# Shaping a nanobody interface against the Set8 SET domain

The target is the SET domain of histone-lysine N-methyltransferase Set8 from *Drosophila pseudoobscura pseudoobscura*.

Target sequence: EGLQVRNFMGKGRGVVAVRHFKRNEFVVEYVGDLISISDATDRERRYALDENAGCYMYYFKHKNQQYCIDATVDTGKLGRLINHSRAGNLMTKVVVIKQRPHLVLLAKDDIAPGEELTYDYG

Starting nanobody, numbered sequentially along the chain: QVQLQESGGGLVQPGGSLRLSCAASGFTIGNYMVSWVRQAPGEGREWVSSITFGGGSTYYDDSVKGRFTIARDNVKNTLYLLMDSLKSDDTAVYYCTTAYRRPGSPRSEFVWGQGTQVTVSS

In silico complex, binder last:
Amino acid sequence: EGLQVRNFMGKGRGVVAVRHFKRNEFVVEYVGDLISISDATDRERRYALDENAGCYMYYFKHKNQQYCIDATVDTGKLGRLINHSRAGNLMTKVVVIKQRPHLVLLAKDDIAPGEELTYDYG
Amino acid sequence: QVQLQESGGGLVQPGGSLRLSCAASGFTIGNYMVSWVRQAPGEGREWVSSITFGGGSTYYDDSVKGRFTIARDNVKNTLYLLMDSLKSDDTAVYYCTTAYRRPGSPRSEFVWGQGTQVTVSS
Repeated sequence: EGLQVRNFMGKGRGVVAVRHFKRNEFVVEYVGDLISISDATDRERRYALDENAGCYMYYFKHKNQQYCIDATVDTGKLGRLINHSRAGNLMTKVVVIKQRPHLVLLAKDDIAPGEELTYDYG
Repeated sequence: QVQLQESGGGLVQPGGSLRLSCAASGFTIGNYMVSWVRQAPGEGREWVSSITFGGGSTYYDDSVKGRFTIARDNVKNTLYLLMDSLKSDDTAVYYCTTAYRRPGSPRSEFVWGQGTQVTVSS
């Protein structure tokens, strides 16, 4: 909470802070289906055949294994809408909960209300 | 400009061989999962083969296993489909495609080439 979707002219949607976040504070999780690279390949081919689908897939490594979080299905979670910036105000961290890796986004430094949230996709 | 362009199609006799090429410009093809998809006249699009990023695991539709080989040349930024033992059922327009993510956007959209015609006929 403390987040709002905003439409930026010429840029599309993004997520903005509507409260202050302190340095290192948890901001949001990139929520989606945690899947293997093999599963991600199957999903991407299905998405390709749906002419207007597009997809939201975030690839990351954890303990020398590659994973994908597939957030293509919109469940109302906001992590999937956060835009890229090389000088972003969020950083990613993998947190293991119940033996499953989760991708969380933390504030790099203090974030003021009204700032767009961004991170370096890599 | 992000672009995929297929070439190498033509008329070939049953049992013959062809090598299709898909040249990528505006992005590095080795960073993406890339697929071949075909469409026969009056039919829907049919997935043929994919190659993943990184080490390049390959996948094939059952109808082409053992006859087709997908390959990628990262130096030439080009995807290939080697087709052997061609049958009349392989007649189609062949497209390459990938889920490309524009800088700054969280969503991937599929990029398609214009296609190259393969006709297998005696």

All structures and binding effects described here come from computation, and none from measurement.

## The CDR loops and the target's helix and strands

The binder replacement T97→W, at the base of CDR3, is predicted to impair binding severely. T97 has no consistent contact with the target, and the tryptophan mutant cannot be placed reliably. No lost contact explains this, though the large ring may disturb the footing of the loop. The starting sequence remains the working design.

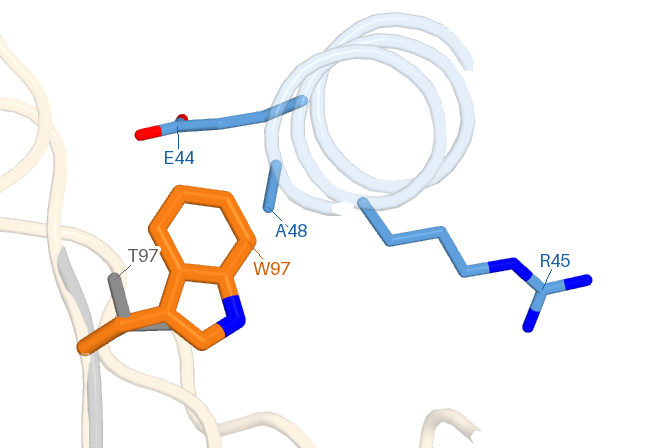
T97→W overlaid on the earlier pose near target E44, R45 and A48, with the old side chain gray, the new one orange and target residues blue. Here and below, any dashes link polar atoms that lie close in one sampled model; the text follows the consensus of the predictions, so the two can differ.

In CDR2, F53→W is predicted to impair binding. The phenylalanine rests against Y59 on a target strand. Tryptophan keeps that contact and also reaches target I37, so the contacts alone do not explain the decline. Touching more residues need not mean fitting better, and F53 stays.

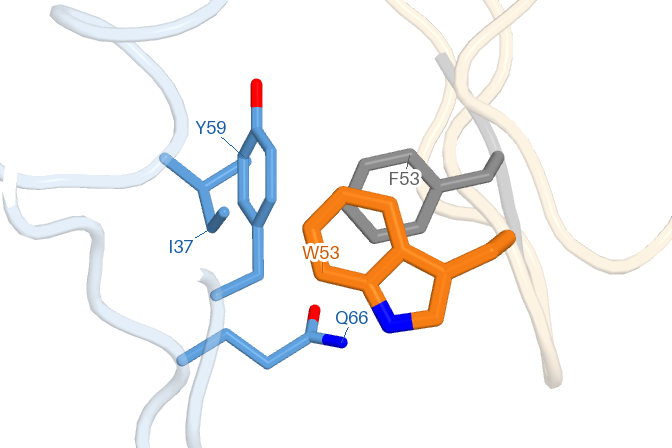
F53→W with target I37, Y59 and Q66.

A large loss of binding is predicted for M33→W in CDR1. The flexible methionine lies against T41 and E44 on a target helix, whereas the mutant has no dependable bound arrangement. A broad, rigid ring is probably too much for this space.

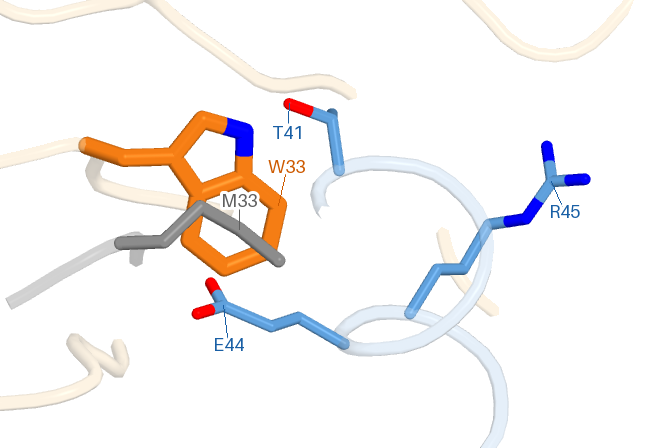
M33→W with target T41, E44 and R45.

E109→M, in CDR3, is predicted to impair binding greatly. The glutamate only grazes target G54, yet with methionine the binder's placement becomes uncertain. Such a faint contact does not account for so large an effect.

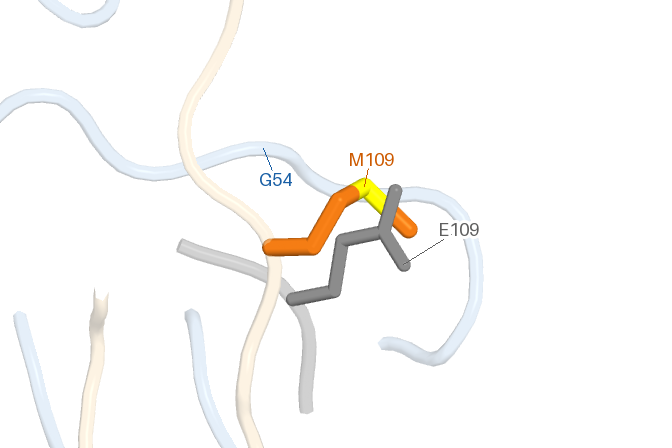
E109→M with target G54.

The CDR3 mutant R107→E is expected to bind far more weakly. Arginine hydrogen-bonds to the backbone of target N52 and lies against G54 and Y56. Glutamate is shorter, oppositely charged and unable to donate that hydrogen bond, which may be why no reliable complex emerges.

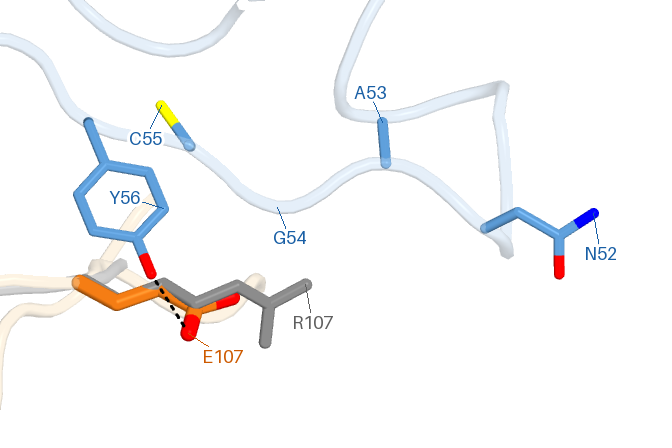
R107→E with target N52, A53, G54, C55 and Y56.

F110→M, further along CDR3, sharply impairs predicted binding. The phenyl ring sits against E44, Y47 and A48 on the target helix, and the mutant cannot be positioned with confidence. Methionine is also hydrophobic, but it lacks the flat face that this patch seems to need.

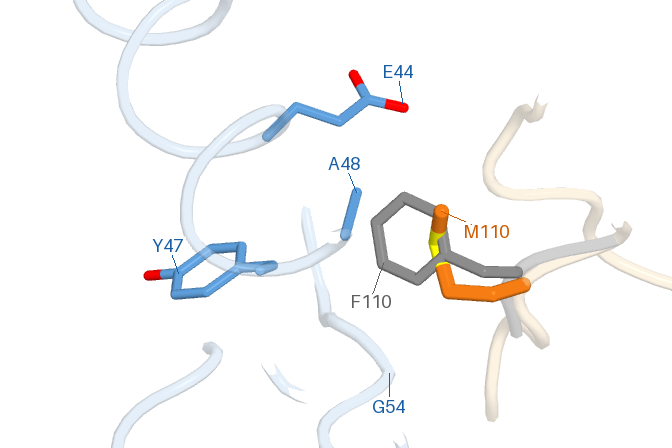
F110→M overlaid on the earlier pose, with target E44, Y47, A48 and G54.

With E109→K, binding is predicted to suffer heavily. The light touch on target G54 gives way to an uncertain complex. Since neutral and positive replacements both fare badly, the binder's glutamate may help through its negative charge or by supporting the shape of CDR3.

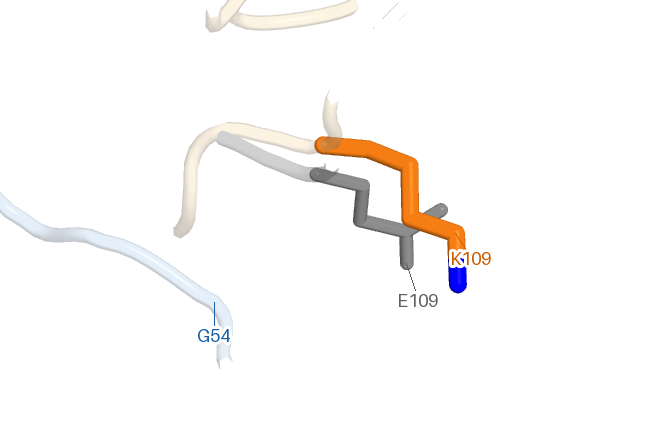
E109→K with target G54.

P106→I, in CDR3, is predicted to impair binding severely. Proline nestles against target Y56 and L81, while the isoleucine mutant finds no convincing placement. Proline's ring restricts the backbone as well as offering a compact nonpolar surface, so it may hold the loop in a suitable turn.

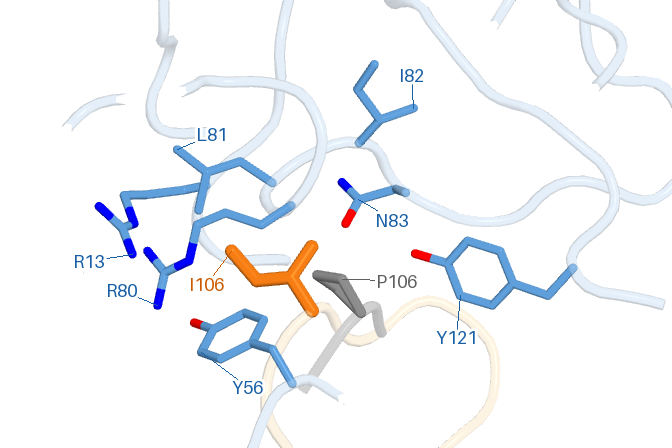
P106→I overlaid on the earlier pose, with target R13, Y56, R80, L81, I82, N83 and Y121.

Predicted binding falls steeply with F110→V. The binder loses the ring that covers target E44, Y47 and A48, and its bound position becomes unclear. Neither short, branched valine nor flexible methionine stands in for phenylalanine, suggesting that hydrophobicity alone is insufficient here.

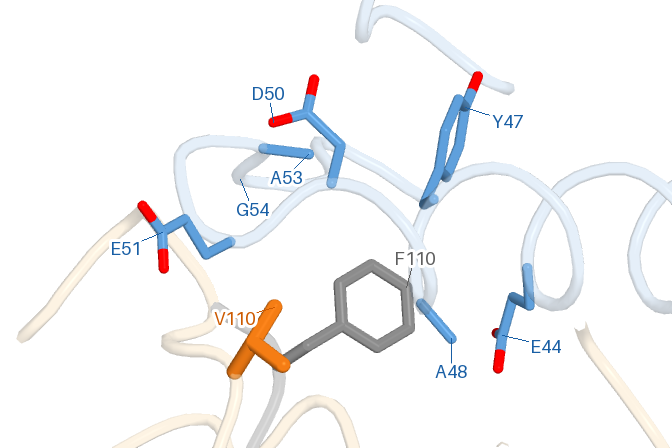
F110→V with target E44, Y47, A48, D50, E51, A53 and G54.

F53→V is predicted to impair binding greatly. Where the CDR2 phenylalanine meets target Y59, valine makes no lasting contact and is probably too short to reach. The working design is still the starting sequence.

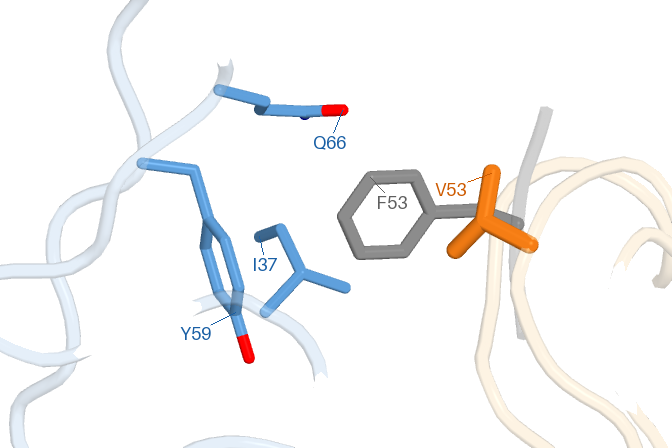
F53→V with target I37, Y59 and Q66.

## The helix face around target T41

M33→I is predicted to improve binding. Isoleucine preserves the CDR1 contacts with target T41 and E44 and adds target Y59. Elsewhere, binder G104 gains a backbone-to-backbone hydrogen bond with target H84. A compact, branched side chain seems to fit between helix and strand better than flexible methionine or bulky tryptophan. The working design now carries I33.

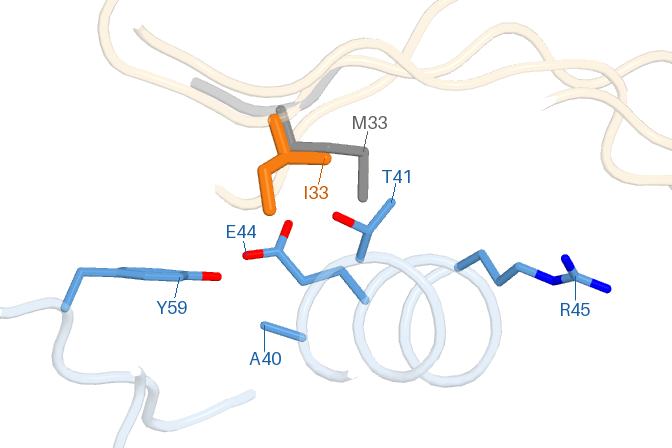
M33→I with target A40, T41, E44, R45 and Y59.

Adding S50→M in CDR2 impairs predicted binding. Serine only brushes target T41, whereas methionine presses against T41 and R45. Binder R101 and P103 also gain contact with target H84, and R101 hydrogen-bonds to target Y119. However, binder I33, Y59 and F110 lose their respective contacts with target T41, S38 and E44. The longer side chain may wedge these residues away from the helix, and S50 is retained.

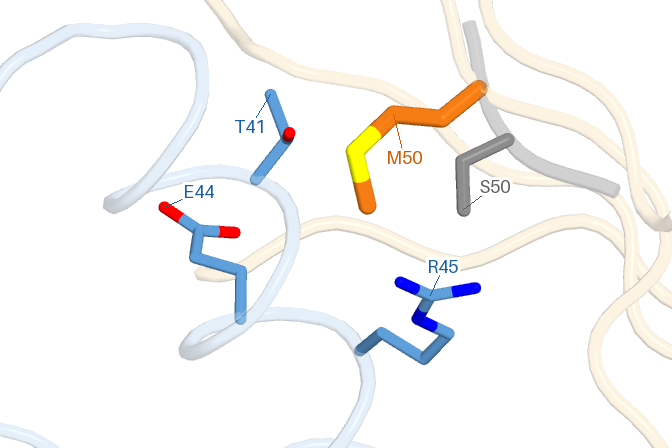
S50→M with target T41, E44 and R45.

## CDR3 and CDR2 beside the target's tyrosines

On the I33 background, P106→I is predicted to impair binding greatly. The binder shifts, and isoleucine meets target Y30, Y58, T92, L103 and Y119 in place of proline's partners, Y56 and L81. Binder R102 gains contact with target G122, and binder S105 with target Y121. Meanwhile, binder Y59 and R101 part from target S38 and Y121, and the hydrogen bond to target H84 disappears. The new contacts apparently cannot replace the arrangement that proline supports.

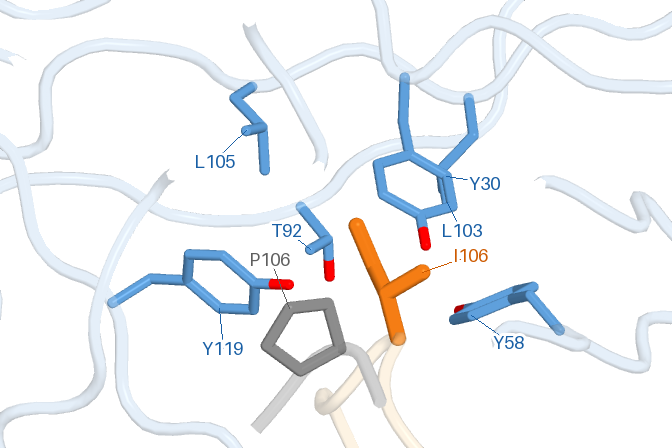
P106→I with the old binder overlaid on the new pose, showing target Y30, Y58, T92, L103, L105 and Y119.

The mutant F53→S is expected to bind less well. In the working design, the CDR2 ring touches target Y59 and Q66. Small, polar serine barely reaches Q66, and binder G104 loses its hydrogen bond to target H84. Reduced packing is a likely cause.

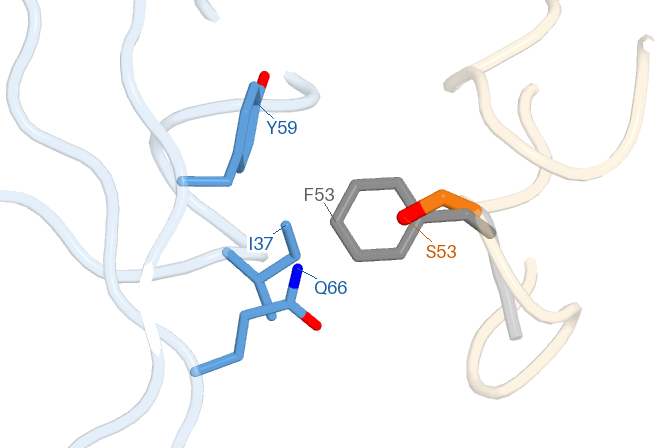
F53→S with target I37, Y59 and Q66.

F53→W, now alongside I33, is predicted to impair binding severely. Tryptophan retains target Y59 and Q66, adds I37 and hydrogen-bonds through its backbone to Q66, but the bond between binder G104 and target H84 is lost. The contacts do not fully explain the size of the decline. With both larger and smaller replacements disfavored, phenylalanine appears the closest fit and is kept.

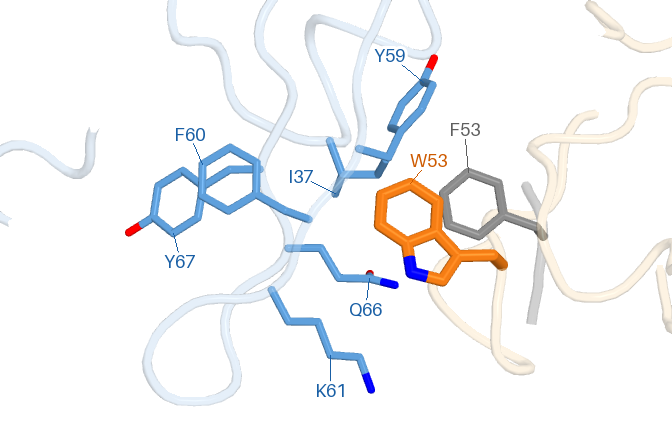
F53→W with target I37, Y59, F60, K61, Q66 and Y67.

## CDR3 along the target's loops and helix

S105→K leaves predicted binding essentially unchanged. Serine skims target N83 and Y121. Lysine reaches out to hydrogen-bond with the backbone of target K11 and R13, while binder P106 gains contact with target R80. The cost of ordering and desolvating a long, charged side chain may cancel these gains. The working design keeps S105.

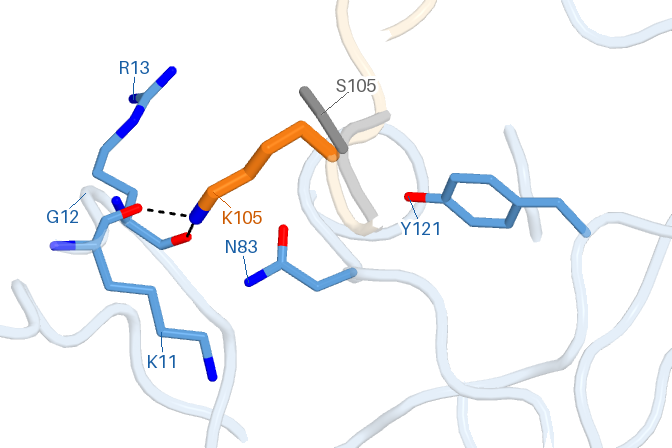
S105→K with target K11, G12, R13, N83 and Y121.

The neighboring replacement, G104→I, is predicted to improve binding. Glycine's backbone hydrogen bond with target H84 is lost, and isoleucine only grazes target K11 and N83. The gains lie nearby, where binder P103, R107 and S108 settle against target H84, G54 and C55, respectively. Exchanging flexible glycine for a branched residue may favor a loop shape that seats these neighbors better. I104 joins I33 in the working design.

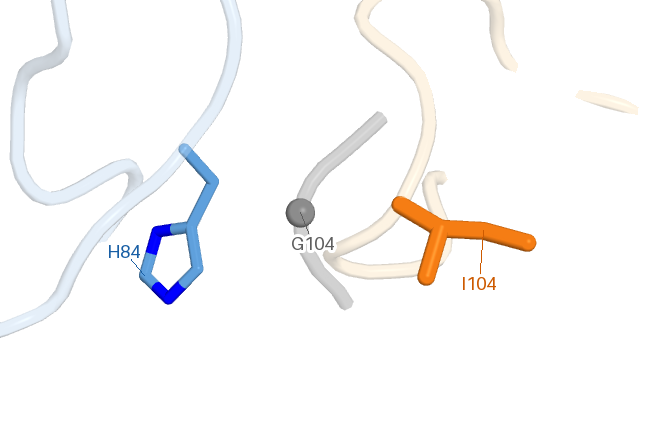
G104→I with target H84.

In this setting, F110→M is predicted to impair binding greatly. The binder's ring now touches target C55 as well as E44, Y47 and A48, and the methionine mutant again yields no trustworthy complex. Gains elsewhere do not seem to relieve the need for this ring, so F110 stays.

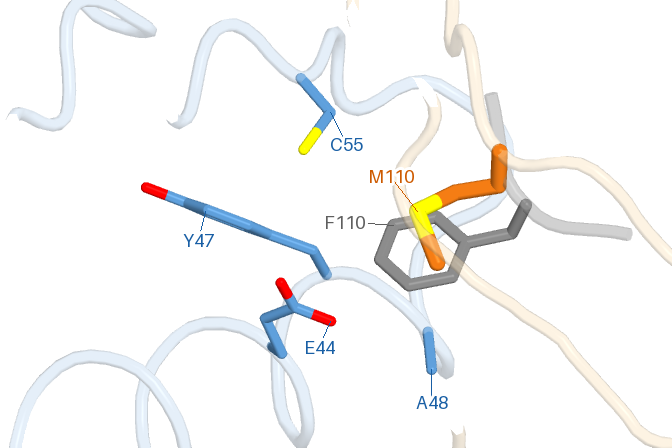
F110→M with target E44, Y47, A48 and C55.

## The interface as a whole

The best design is M33→I + G104→I. It is predicted to bind far better than the starting nanobody, and its interface is modelled with confidence.

Final sequence: QVQLQESGGGLVQPGGSLRLSCAASGFTIGNYIVSWVRQAPGEGREWVSSITFGGGSTYYDDSVKGRFTIARDNVKNTLYLLMDSLKSDDTAVYYCTTAYRRPISPRSEFVWGQGTQVTVSS

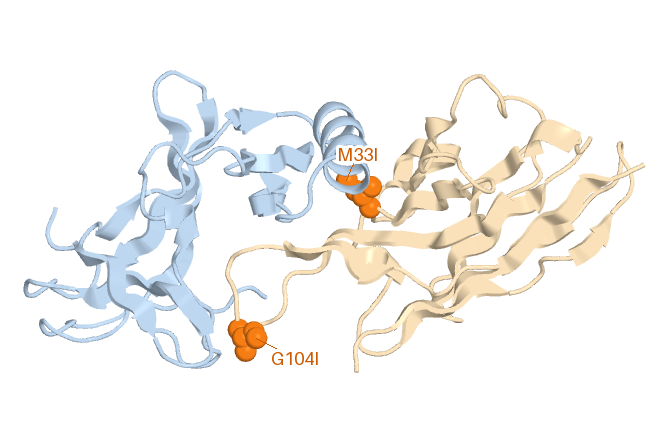
The final complex, with the target pale blue, the binder pale orange and the side chains of M33→I + G104→I as orange spheres.

For this target, the predictions favor closely fitted nonpolar side chains against the helix spanning I37 to L49 and the nearby strands. On the binder, that means isoleucine at 33 to bridge helix and strand, phenylalanine at 53 against target I37, Y59 and Q66, and phenylalanine at 110 against target E44, Y47, A48 and C55. Binder V37, W47, T52, Y59 and W112 also line the helix, though their preferences are untested.

In CDR3, the predictions favor isoleucine at 104 and proline at 106, probably for loop shape, and arginine at 107 against target G54 and Y56. Binder S108 keeps its backbone hydrogen bond to target C55, while position 105 accepts serine or lysine. Binder T97 and E109 are worth preserving despite having little direct contact.

The predictions argue against tryptophan at binder positions 33, 53 or 97, methionine at 50, loss of the rings at 53, 106 or 110, charge reversal at 107, and loss of the negative charge at 109. Extra contacts at one position are a poor guide by themselves, so judge each replacement by how the whole interface responds.